# Mutating a helical minibinder against a DUF2202 domain-containing protein

This site on a DUF2202 domain-containing protein from the Bacteroidota/Chlorobiota group poses a mixed chemical problem. Its helices present greasy leucines and isoleucines, while its loops carry glutamates and backbone groups that need water or another polar partner. An 88-residue minibinder has to accommodate both.

Target sequence: MKNQLKNTGLGLILTAIIIAFGSCTKDKNTVNNDNNTGNLNKIDIQSQINTLPKESLSVDELKSLSFLREEEKLAMDVYTTLFNKWGVNIFNNISKSESTHMLAVLNLLNKYNLEDPVGANETGEFENIQLKALYDQLVSEGNTSTLNAYKVGATIEDLDLYDINKALVYIDNQDIRYVYEMLAKGSRNHLRSFYKNIINAGGTYTPQYISNEEFKTIINSEMETGN

Starting binder sequence: MSDEEKITELLSKAFSNKDFRKLFLKKFERKARFQMQIKKFSGKTSLTEEDLQEVLYEAVMTALFNQAEGLGEKDAEELIKLLEKAAS

Predicted complex (target, then binder):
């Protein structure tokens, strides 16, 4: 008799899987699409990552890399979807930036010989269920108007900064910090751009994740140039 | 119908769908590999029964959230709620 009666829901899942596991399937790695013709920043970023030391990786750093890989995909997928809906260039431009951010995190995953949680997942597919739910919610909100689409953009960059700031408290590997600081810089610029569009459309935005102080510092300062 | 009976019915319905089984197996394999990476970095060499239960739960939930084929939206939402309750 099994001693796991307390986990009835998980026991039922186990039973269903045994029934369904009639065919073995093999995860097929998909070749990453190279979308960066002539983009010097992508080459410089990979070179910098490879030049920095390969330090010991903690469990928390492993989890952070996996999560952030998918959080950058969330941004790219939402912006691609909203560009297809509204045709406004900010979404196309920033989705390309998110593709570069995704590649930077992928370079770290590869350097540390870690599984890529994105793999062959399509737009709107995620391993992390909170990120999947957030994608569905944000697309639903952004599809209602261009103003709400801009607010969705601000929400994503706000959240991304919050998550990166939290990670930087415990991440000490030089290569991971280099990438995360670059991502935060990009997200600050994206937030500035979305905020400007919100104001120009007659809307308002209040930070949902980062502090009001950090938000005001970002939106009241100039775009940050370079890497 | 009890929560357990509802879960069994809805899981059976979901797993009767070929596309759902394919998605689940893909997600299960990836979740298992990720858990093994955590174990490796923690200095351990195998998954416990609790680890496998977590991997199974996460794979089912991920498959339901990403693709509810074979169940419809209402049944998928109900199954998700029942599984969350059972896992709490």
């Amino acid at each position: 008799m099994k001693n796991q009666l307390k986990n009835t829901g998980l026991g039922l899942i186990l039973t269903a899987i045994i029934i369904a596991f009639g065919s073995c399937t093999k995860d097929k790695n998909t070749v990453n699409n190279d979308n960066n013709t002539g983009n010097l920043n992508k080459i410089d970023i990979q070179s910098q990552i490879n030049t920095l030391p390969k330090e010991s990786l903690s469990v928390d750093e492993l989890k952070s890399l996996s999560f952030l890989r998918e959080e950058e995909k969330l941004a790219m997928d939402v912006y691609t979807t909203l560009f297809n809906k509204w045709g406004v260039n900010i979404f196309n431009n920033i989705s390309k930036s998110e593709s570069t951010h995704m590649l930077a995190v992928l370079n770290l995953l590869n350097k540390y010989n870690l599984e890529d949680p994105v793999g062959a997942n399509e737009t709107g597919e995620f391993e992390n269920i909170q990120l999947k739910a957030l994608y569905d919610q944000l697309v639903s909100e952004g599809n209602t108007s261009t103003l709400n689409a801009y607010k969705v953009g601000a929400t994503i960059e706000d959240l991304d900064l919050y998550d990166i700031n939290k990670a930087l408290v415990y991440i000490d590997n030089q290569d991971i910090r280099y990438v995360y600081e670059m991502l935060a810089k990009g997200s600050r610029n994206h937030l500035r751009s979305f905020y400007k569009n919100i104001i120009n459309a007659g809307g308002t935005y209040t930070p949902q994740y980062i502090s009001n102080e950090e938000f005001k510092t970002i939106i009241n300062s100039e775009m940050e140039t370079g890497n | 119908m009890s929560d357990e009976e509802k879960i069994t019915e809805l899981l059976s319905k979901a797993f009767s769908n070929k596309d759902f089984r394919k998605l689940f197996l893909k997600k299960f394999e990836r979740k298992a590999r990720f858990q093994m990476q955590i174990k490796k970095f923690s200095g351990k060499t195998s998954l416990t029964e609790e680890d496998l239960q977590e991997v199974l739960y996460e794979a089912v939930m991920t498959a339901l959230f990403n693709q509810a084929e074979g169940l419809g939206e209402k049944d998928a939402e109900e199954l998700i709620k029942l599984l969350e309750k059972a896992a709490s």

Every structure and every effect on binding here comes from computation, not experiment. Each candidate is built on and compared with the template, the best design so far.

## Phe41Val

Binder Phe41, on helix 2, rests against target Leu57, Leu62 and Leu114. With valine here, predicted binding improves relative to the template. Val41 gives up target Leu114, keeps the other leucines and adds Ser58 and Val59, suggesting that a compact, branched side chain fits this patch better. The mutation is carried forward.

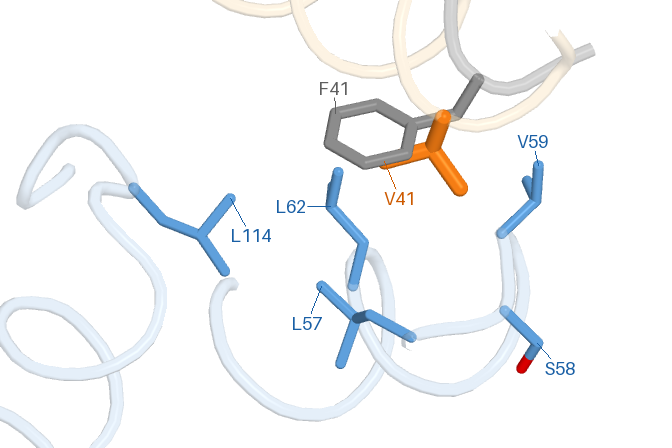
Phe41Val, with the old side chain in gray, the new in orange, and target Leu57, Ser58, Val59, Leu62 and Leu114 in blue. Throughout, dashed lines are the polar contacts of just the one model drawn; some don't hold up in repeat predictions, and the text doesn't count them.

## Leu56Val

On binder helix 3, Leu56 touches target Leu10, Ile13 and Leu14. The Leu56Val mutant looks like a wash in the prediction. Valine loses target Leu14, but the remaining hydrophobic contacts apparently suffice. The template keeps leucine.

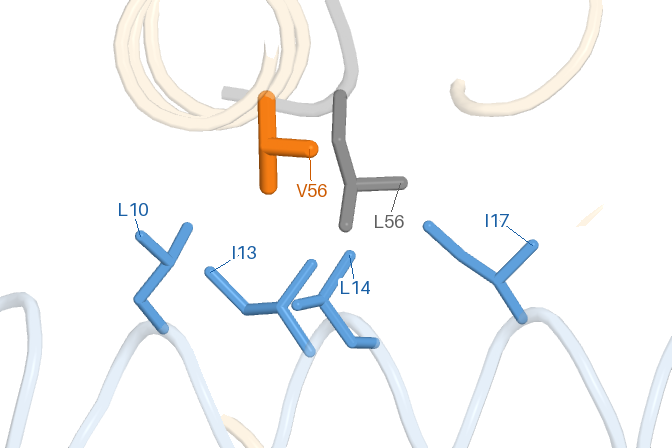
Leu56Val beside target Leu10, Ile13, Leu14 and Ile17.

## Arg30Tyr/Phe34Tyr

Both positions lie on binder helix 2, where Arg30 forms a salt bridge with target Glu127 and Phe34 meets target Leu62 and Ser66. The double change seems to help predicted binding greatly.

Tyr30 lies against target Glu115, Pro117 and Glu127 and hydrogen-bonds to Ser66, while Tyr34 retains only target Leu62. Binder Lys26 and Lys27 gain salt bridges to target Glu125, although binder Met61 leaves target Ile129. A ring that covers the loop while offering a hydroxyl plausibly outweighs the lost charge pair, but this candidate cannot separate the two mutations. Both enter the template.

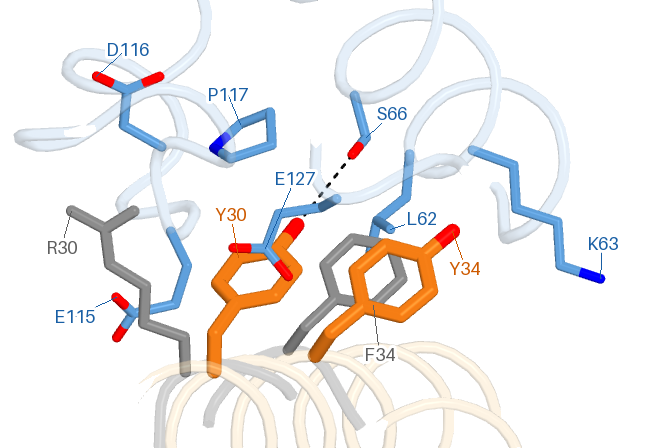
Arg30Tyr/Phe34Tyr among target Leu62, Ser66, Glu115, Pro117 and Glu127.

## Ala86Leu

Ala86, on binder helix 4, only grazes target Leu5. With leucine in its place, computed binding is essentially unchanged. Leu86 reaches target Thr8 and Gly9, while binder Leu56 loses target Ile17, so gain and loss may cancel. Alanine stays.

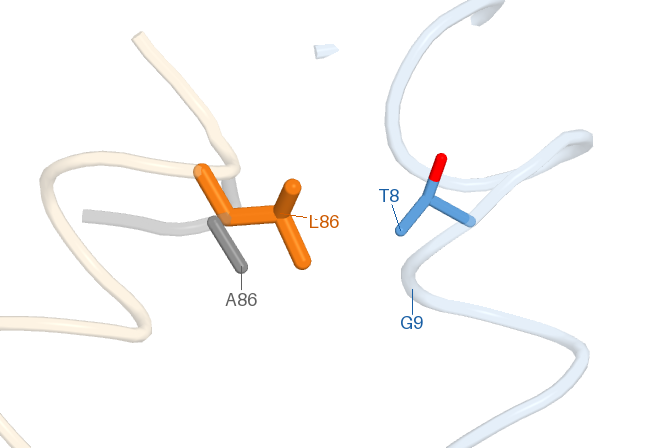
Ala86Leu next to target Thr8 and Gly9.

## Tyr30Ile

Binder Tyr30 hydrogen-bonds to target Ser66 and covers Glu115, Pro117 and Glu127. As modelled, the Tyr30Ile mutant looks like a step backward. Isoleucine holds only target Glu127, the binder shifts, and its Lys26 and Lys27 lose their bridges to target Glu125. New contacts elsewhere do not compensate. Hydrophobicity without tyrosine's reach and hydroxyl seems insufficient, and Tyr30 stays.

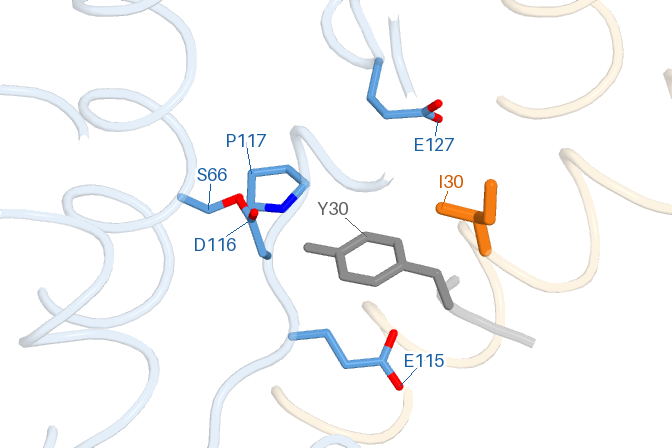
Tyr30Ile with target Ser66, Glu115, Pro117 and Glu127.

## Glu54His/Asn66Thr

On binder helix 3, Glu54 has no stable partner on the target, whereas Asn66 touches target Glu125 and Lys132 and hydrogen-bonds to the Phe126 backbone. The Glu54His/Asn66Thr change seems to hurt predicted binding.

His54 likewise finds no partner, and Thr66 keeps only target Glu125. The binder's lysine bridges to that glutamate also disappear. The lost backbone bond is a likely cause, though the mutation at 54 cannot be excluded. Neither is kept.

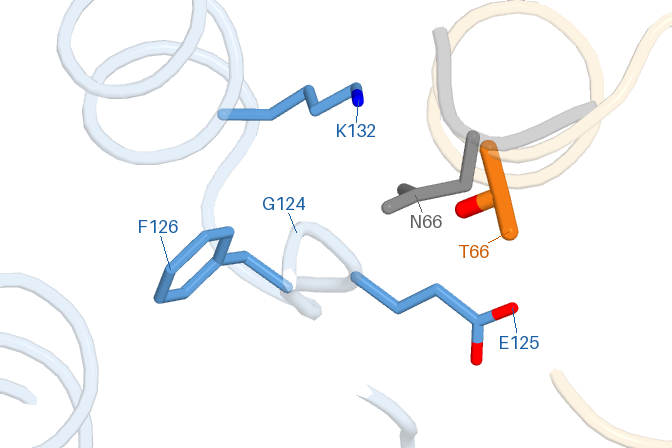
Asn66Thr near target Gly124, Glu125, Phe126 and Lys132.

## Ala68Lys

Ala68 sits in the binder loop after helix 3 and makes no lasting target contact. With lysine here, predicted binding improves. Lys68 forms a salt bridge with target Glu122, probably because its long, positive side chain spans a gap that alanine cannot. It joins the template.

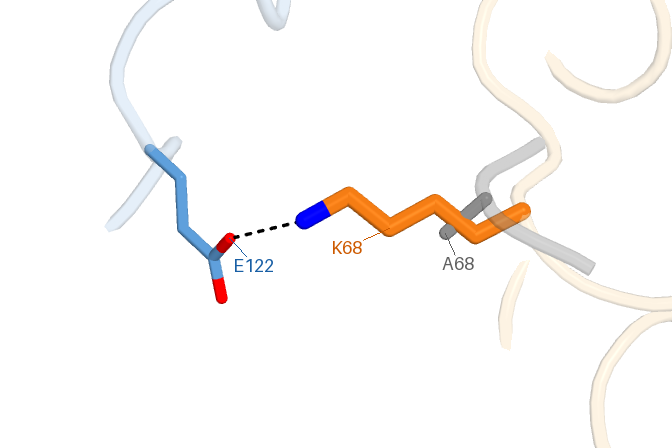
Ala68Lys and target Glu122.

## Tyr30Glu/Ala86Asp

Binder Tyr30 engages target Ser66, Glu115, Pro117 and Glu127, while Ala86 brushes target Leu5 and Gly9. The Tyr30Glu/Ala86Asp mutant looks like a large step backward in the prediction.

Glu30 loses the ring's contacts and puts negative charge beside target Glu127. The binder moves, and its Lys26 and Lys27 lose their bridges to target Glu125, although binder Lys68 gains one. Asp86 remains marginal. Repulsion and lost packing at 30 are the likelier causes, but neither mutation is isolated. The template stands.

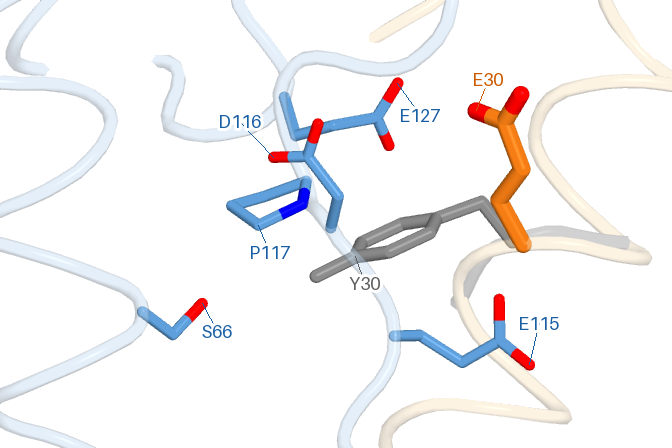
Tyr30Glu amid target Ser66, Glu115, Asp116, Pro117 and Glu127.

## Thr8Glu

Thr8 of binder helix 1 skims target Leu12. The Thr8Glu change seems to do nothing to computed binding. Glu8 makes no consistent contact, as suits a peripheral position. Binder Tyr30 also loses its hydrogen bond to target Ser66, hinting that this bond is not tyrosine's main contribution. Threonine stays.

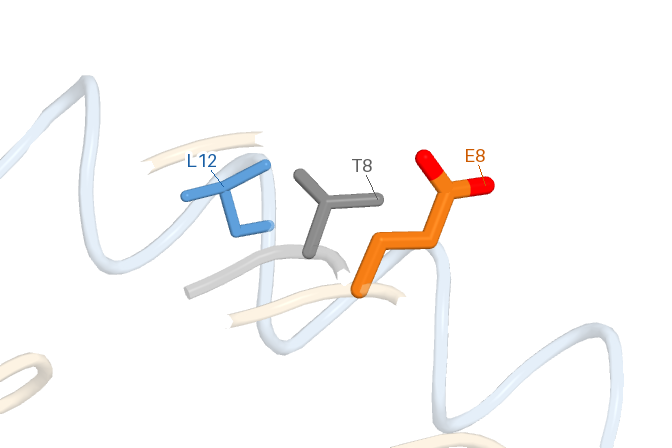
Thr8Glu with target Leu12.

## Tyr30Arg

This candidate restores the starting arginine at binder position 30, removing the tyrosine that meets target Ser66, Glu115, Pro117 and Glu127. Relative to the template, predicted binding deteriorates sharply.

In a shifted pose, Arg30 pairs with target Glu127 and hydrogen-bonds to the Pro117 backbone, but it also approaches the like charge of target Lys28. These polar links apparently cannot replace the ring's packing. Because binder Tyr34 is still present, the comparison isolates the value of Tyr30, which is retained.

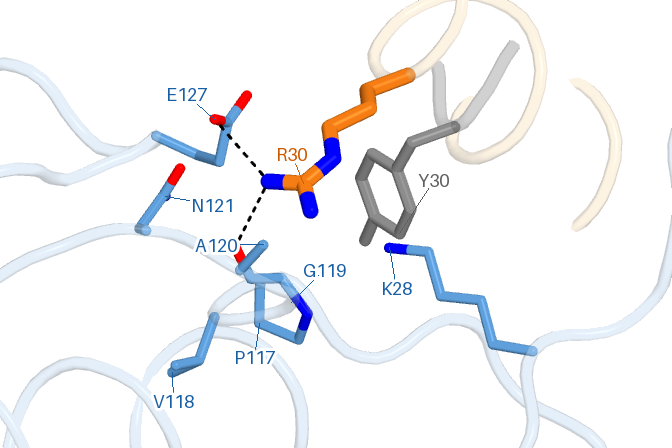
Tyr30Arg near target Lys28, Pro117, Asn121 and Glu127.

## Tyr30Arg/Gln53Glu

The same replacement of the loop-covering Tyr30 now comes with a mutation of binder Gln53, which touches target Leu10 from helix 3. As modelled, the pair looks like a step backward.

The pose shifts, and Arg30 bonds to target Asn121, Glu127 and the backbone of Asp116 and Pro117. Glu53 has no steady partner, and binder Ile38 leaves target Leu62. Losing the ring probably dominates again; the milder setback does not establish that Glu53 helps. Neither mutation is kept.

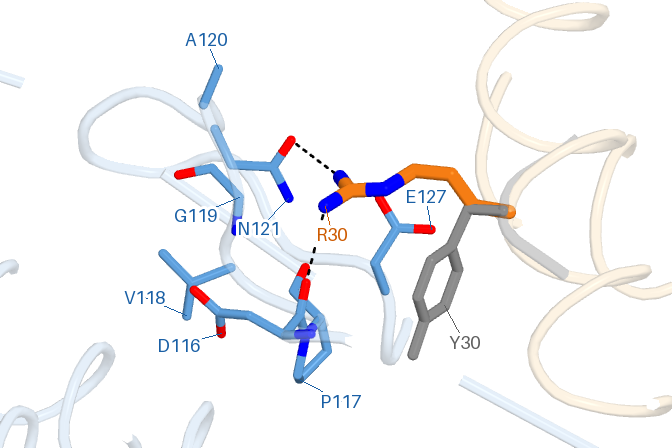
Tyr30Arg, with the old binder overlaid on the new pose, beside target Asp116, Pro117, Asn121 and Glu127.

## Ile38Val/Thr45Lys

Ile38 on binder helix 2 leans on target Val59 and Leu62, while binder loop residue Thr45 has no regular contact. The Ile38Val/Thr45Lys change seems to make no difference to predicted binding. The binder shifts, Val38 only grazes the same partners, and Lys45 finds none. Close packing at 38 appears dispensable. The template is unchanged.

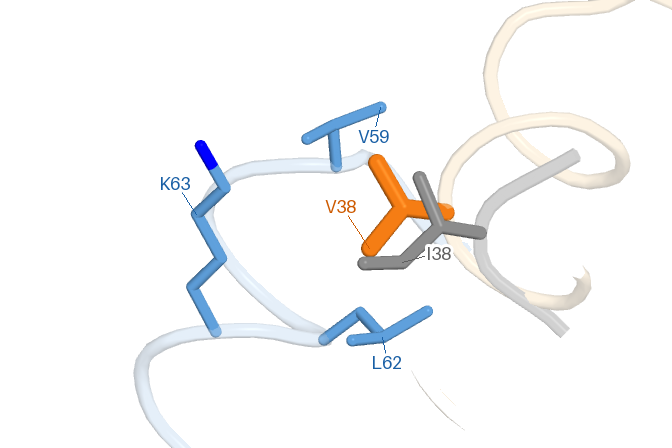
Ile38Val beside target Val59, Leu62 and Lys63.

## Ile7Val

Ile7 on binder helix 1 sits against target Leu12. With valine, computed binding holds about level. Val7 preserves the contact, so isoleucine's extra carbon probably adds little. The template keeps Ile7.

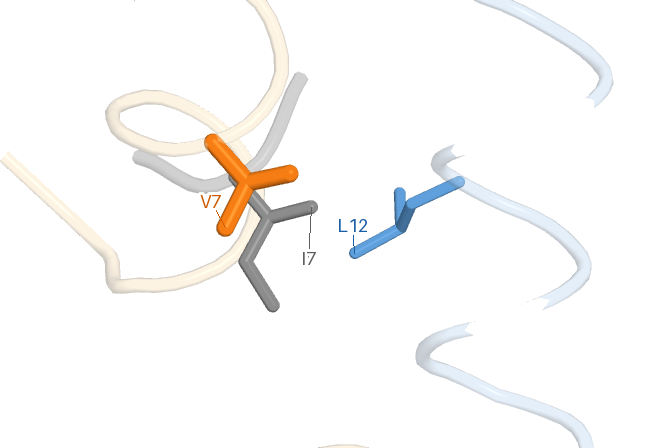
Ile7Val and target Leu12.

## Ile38Val/Val41Ala

Binder Ile38 and Val41 share target Val59 and Leu62, and Val41 also reaches target Leu57 and Ser58. In the prediction, the Ile38Val/Val41Ala mutant looks like a wash. Val38 now touches target Lys63, and Ala41 keeps only target Val59. The contacts do not explain why this thinner packing costs so little. Neither mutation is adopted.

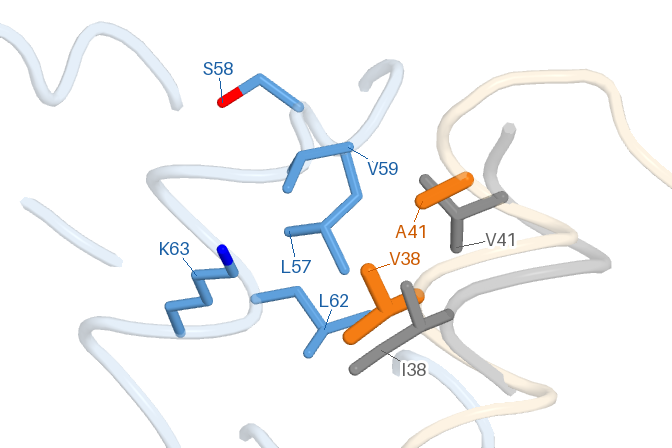
Ile38Val/Val41Ala along target Leu57, Ser58, Val59, Leu62 and Lys63.

## Gln53Leu/Phe65Glu

On binder helix 3, Gln53 meets target Leu10, and Phe65 lies on target Ile129 and Lys132. The Gln53Leu/Phe65Glu change seems to hurt modelled binding.

Leu53 merely brushes target Leu5. Glu65 keeps target Ile129, but both it and binder Asn66 lose target Lys132. A carboxylate is probably a poor cover for a nonpolar surface, although the contact lost at 53 may also matter. The template stands.

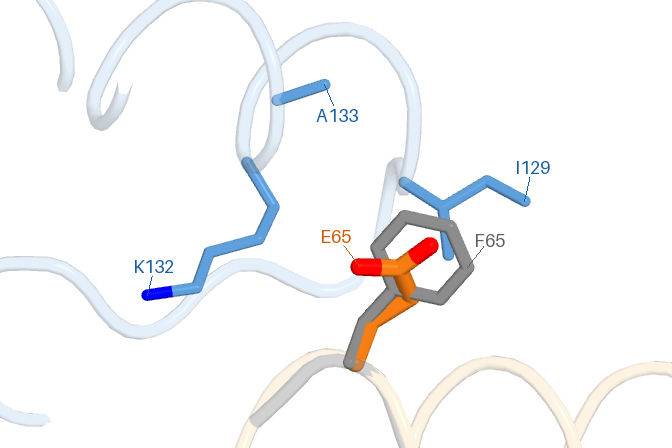
Phe65Glu with target Ile129, Lys132 and Ala133.

## Asn66Lys

Binder Asn66 hydrogen-bonds to the backbone of target Phe126 and touches Glu125 and Lys132. With lysine here, predicted binding deteriorates greatly. Lys66 bridges to target Glu125, but the backbone bond goes, as do the bridges from binder Lys26 and Lys27 to that glutamate. The new charge may simply displace existing partners. Asparagine stays.

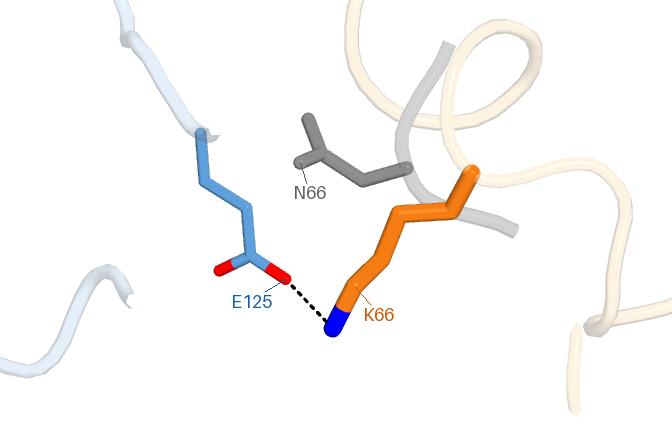
Asn66Lys and target Glu125, with the old binder overlaid on the new pose.

## Asn66Val

Valine replaces the same binder amide that links to the target Phe126 backbone. This mutant looks like a large step backward in computed binding. Val66 makes no lasting contact, and binder Lys26 and Lys27 again lose their bridges to target Glu125. Threonine, lysine and valine all forfeit both the backbone bond and these bridges, suggesting that asparagine helps align the binder with this loop. The mutation is not kept.

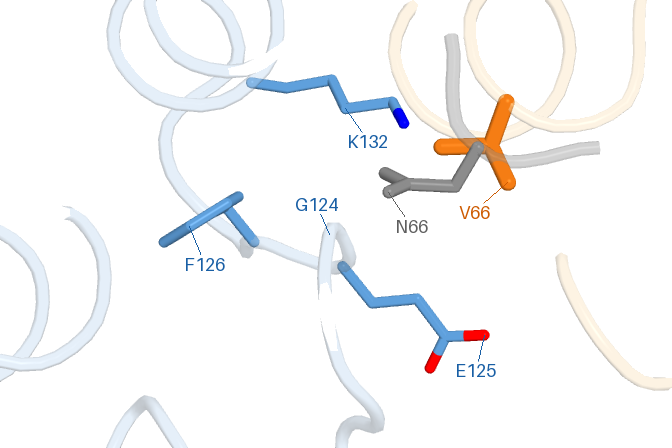
Asn66Val near target Gly124, Glu125, Phe126 and Lys132.

## Arg30Tyr/Phe34Tyr/Phe41Val/Ala68Lys

The best design carries these four mutations and is predicted to bind far better than the start, with a confidently modelled interface.

Final binder sequence: MSDEEKITELLSKAFSNKDFRKLFLKKFEYKARYQMQIKKVSGKTSLTEEDLQEVLYEAVMTALFNQKEGLGEKDAEELIKLLEKAAS

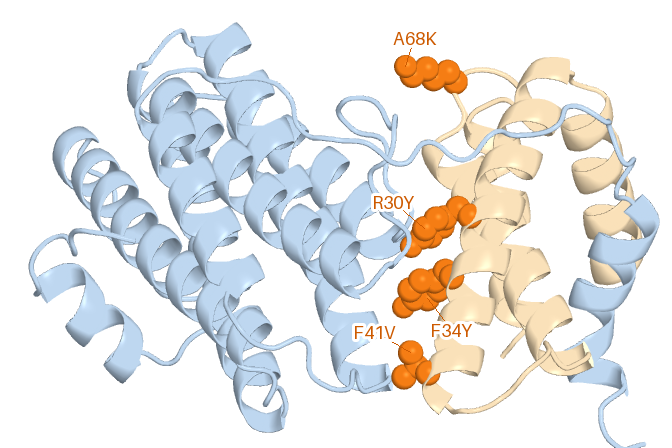
The whole final complex, with the target in pale blue, the binder in pale orange and the side chains that differ from the start as orange spheres.

## What this target wants

The predictions favor a close fit to the target's acidic loop from Glu115 to Glu127. On the binder, that means tyrosine at 30 to cover the loop, asparagine at 66 to hydrogen-bond to its backbone, and lysine at 68 to reach target Glu122. Salt bridges from binder Lys26 and Lys27 accompany the better designs.

Against the target's nonpolar surfaces, the predictions prefer a small hydrophobic residue to phenylalanine at binder position 41 and, less certainly, favor keeping Phe65. Binder positions 7, 38 and 56 tolerate valine, the mutations tried at 8, 45 and 86 bring no gain, and Tyr34's own contribution is unresolved.

The predictions disfavor isoleucine, arginine and probably glutamate at binder position 30, as well as every replacement tried for Asn66. Even beside an acidic loop, added positive charge is favored where it supplies a new contact, and disfavored where it sacrifices ring packing or a backbone hydrogen bond.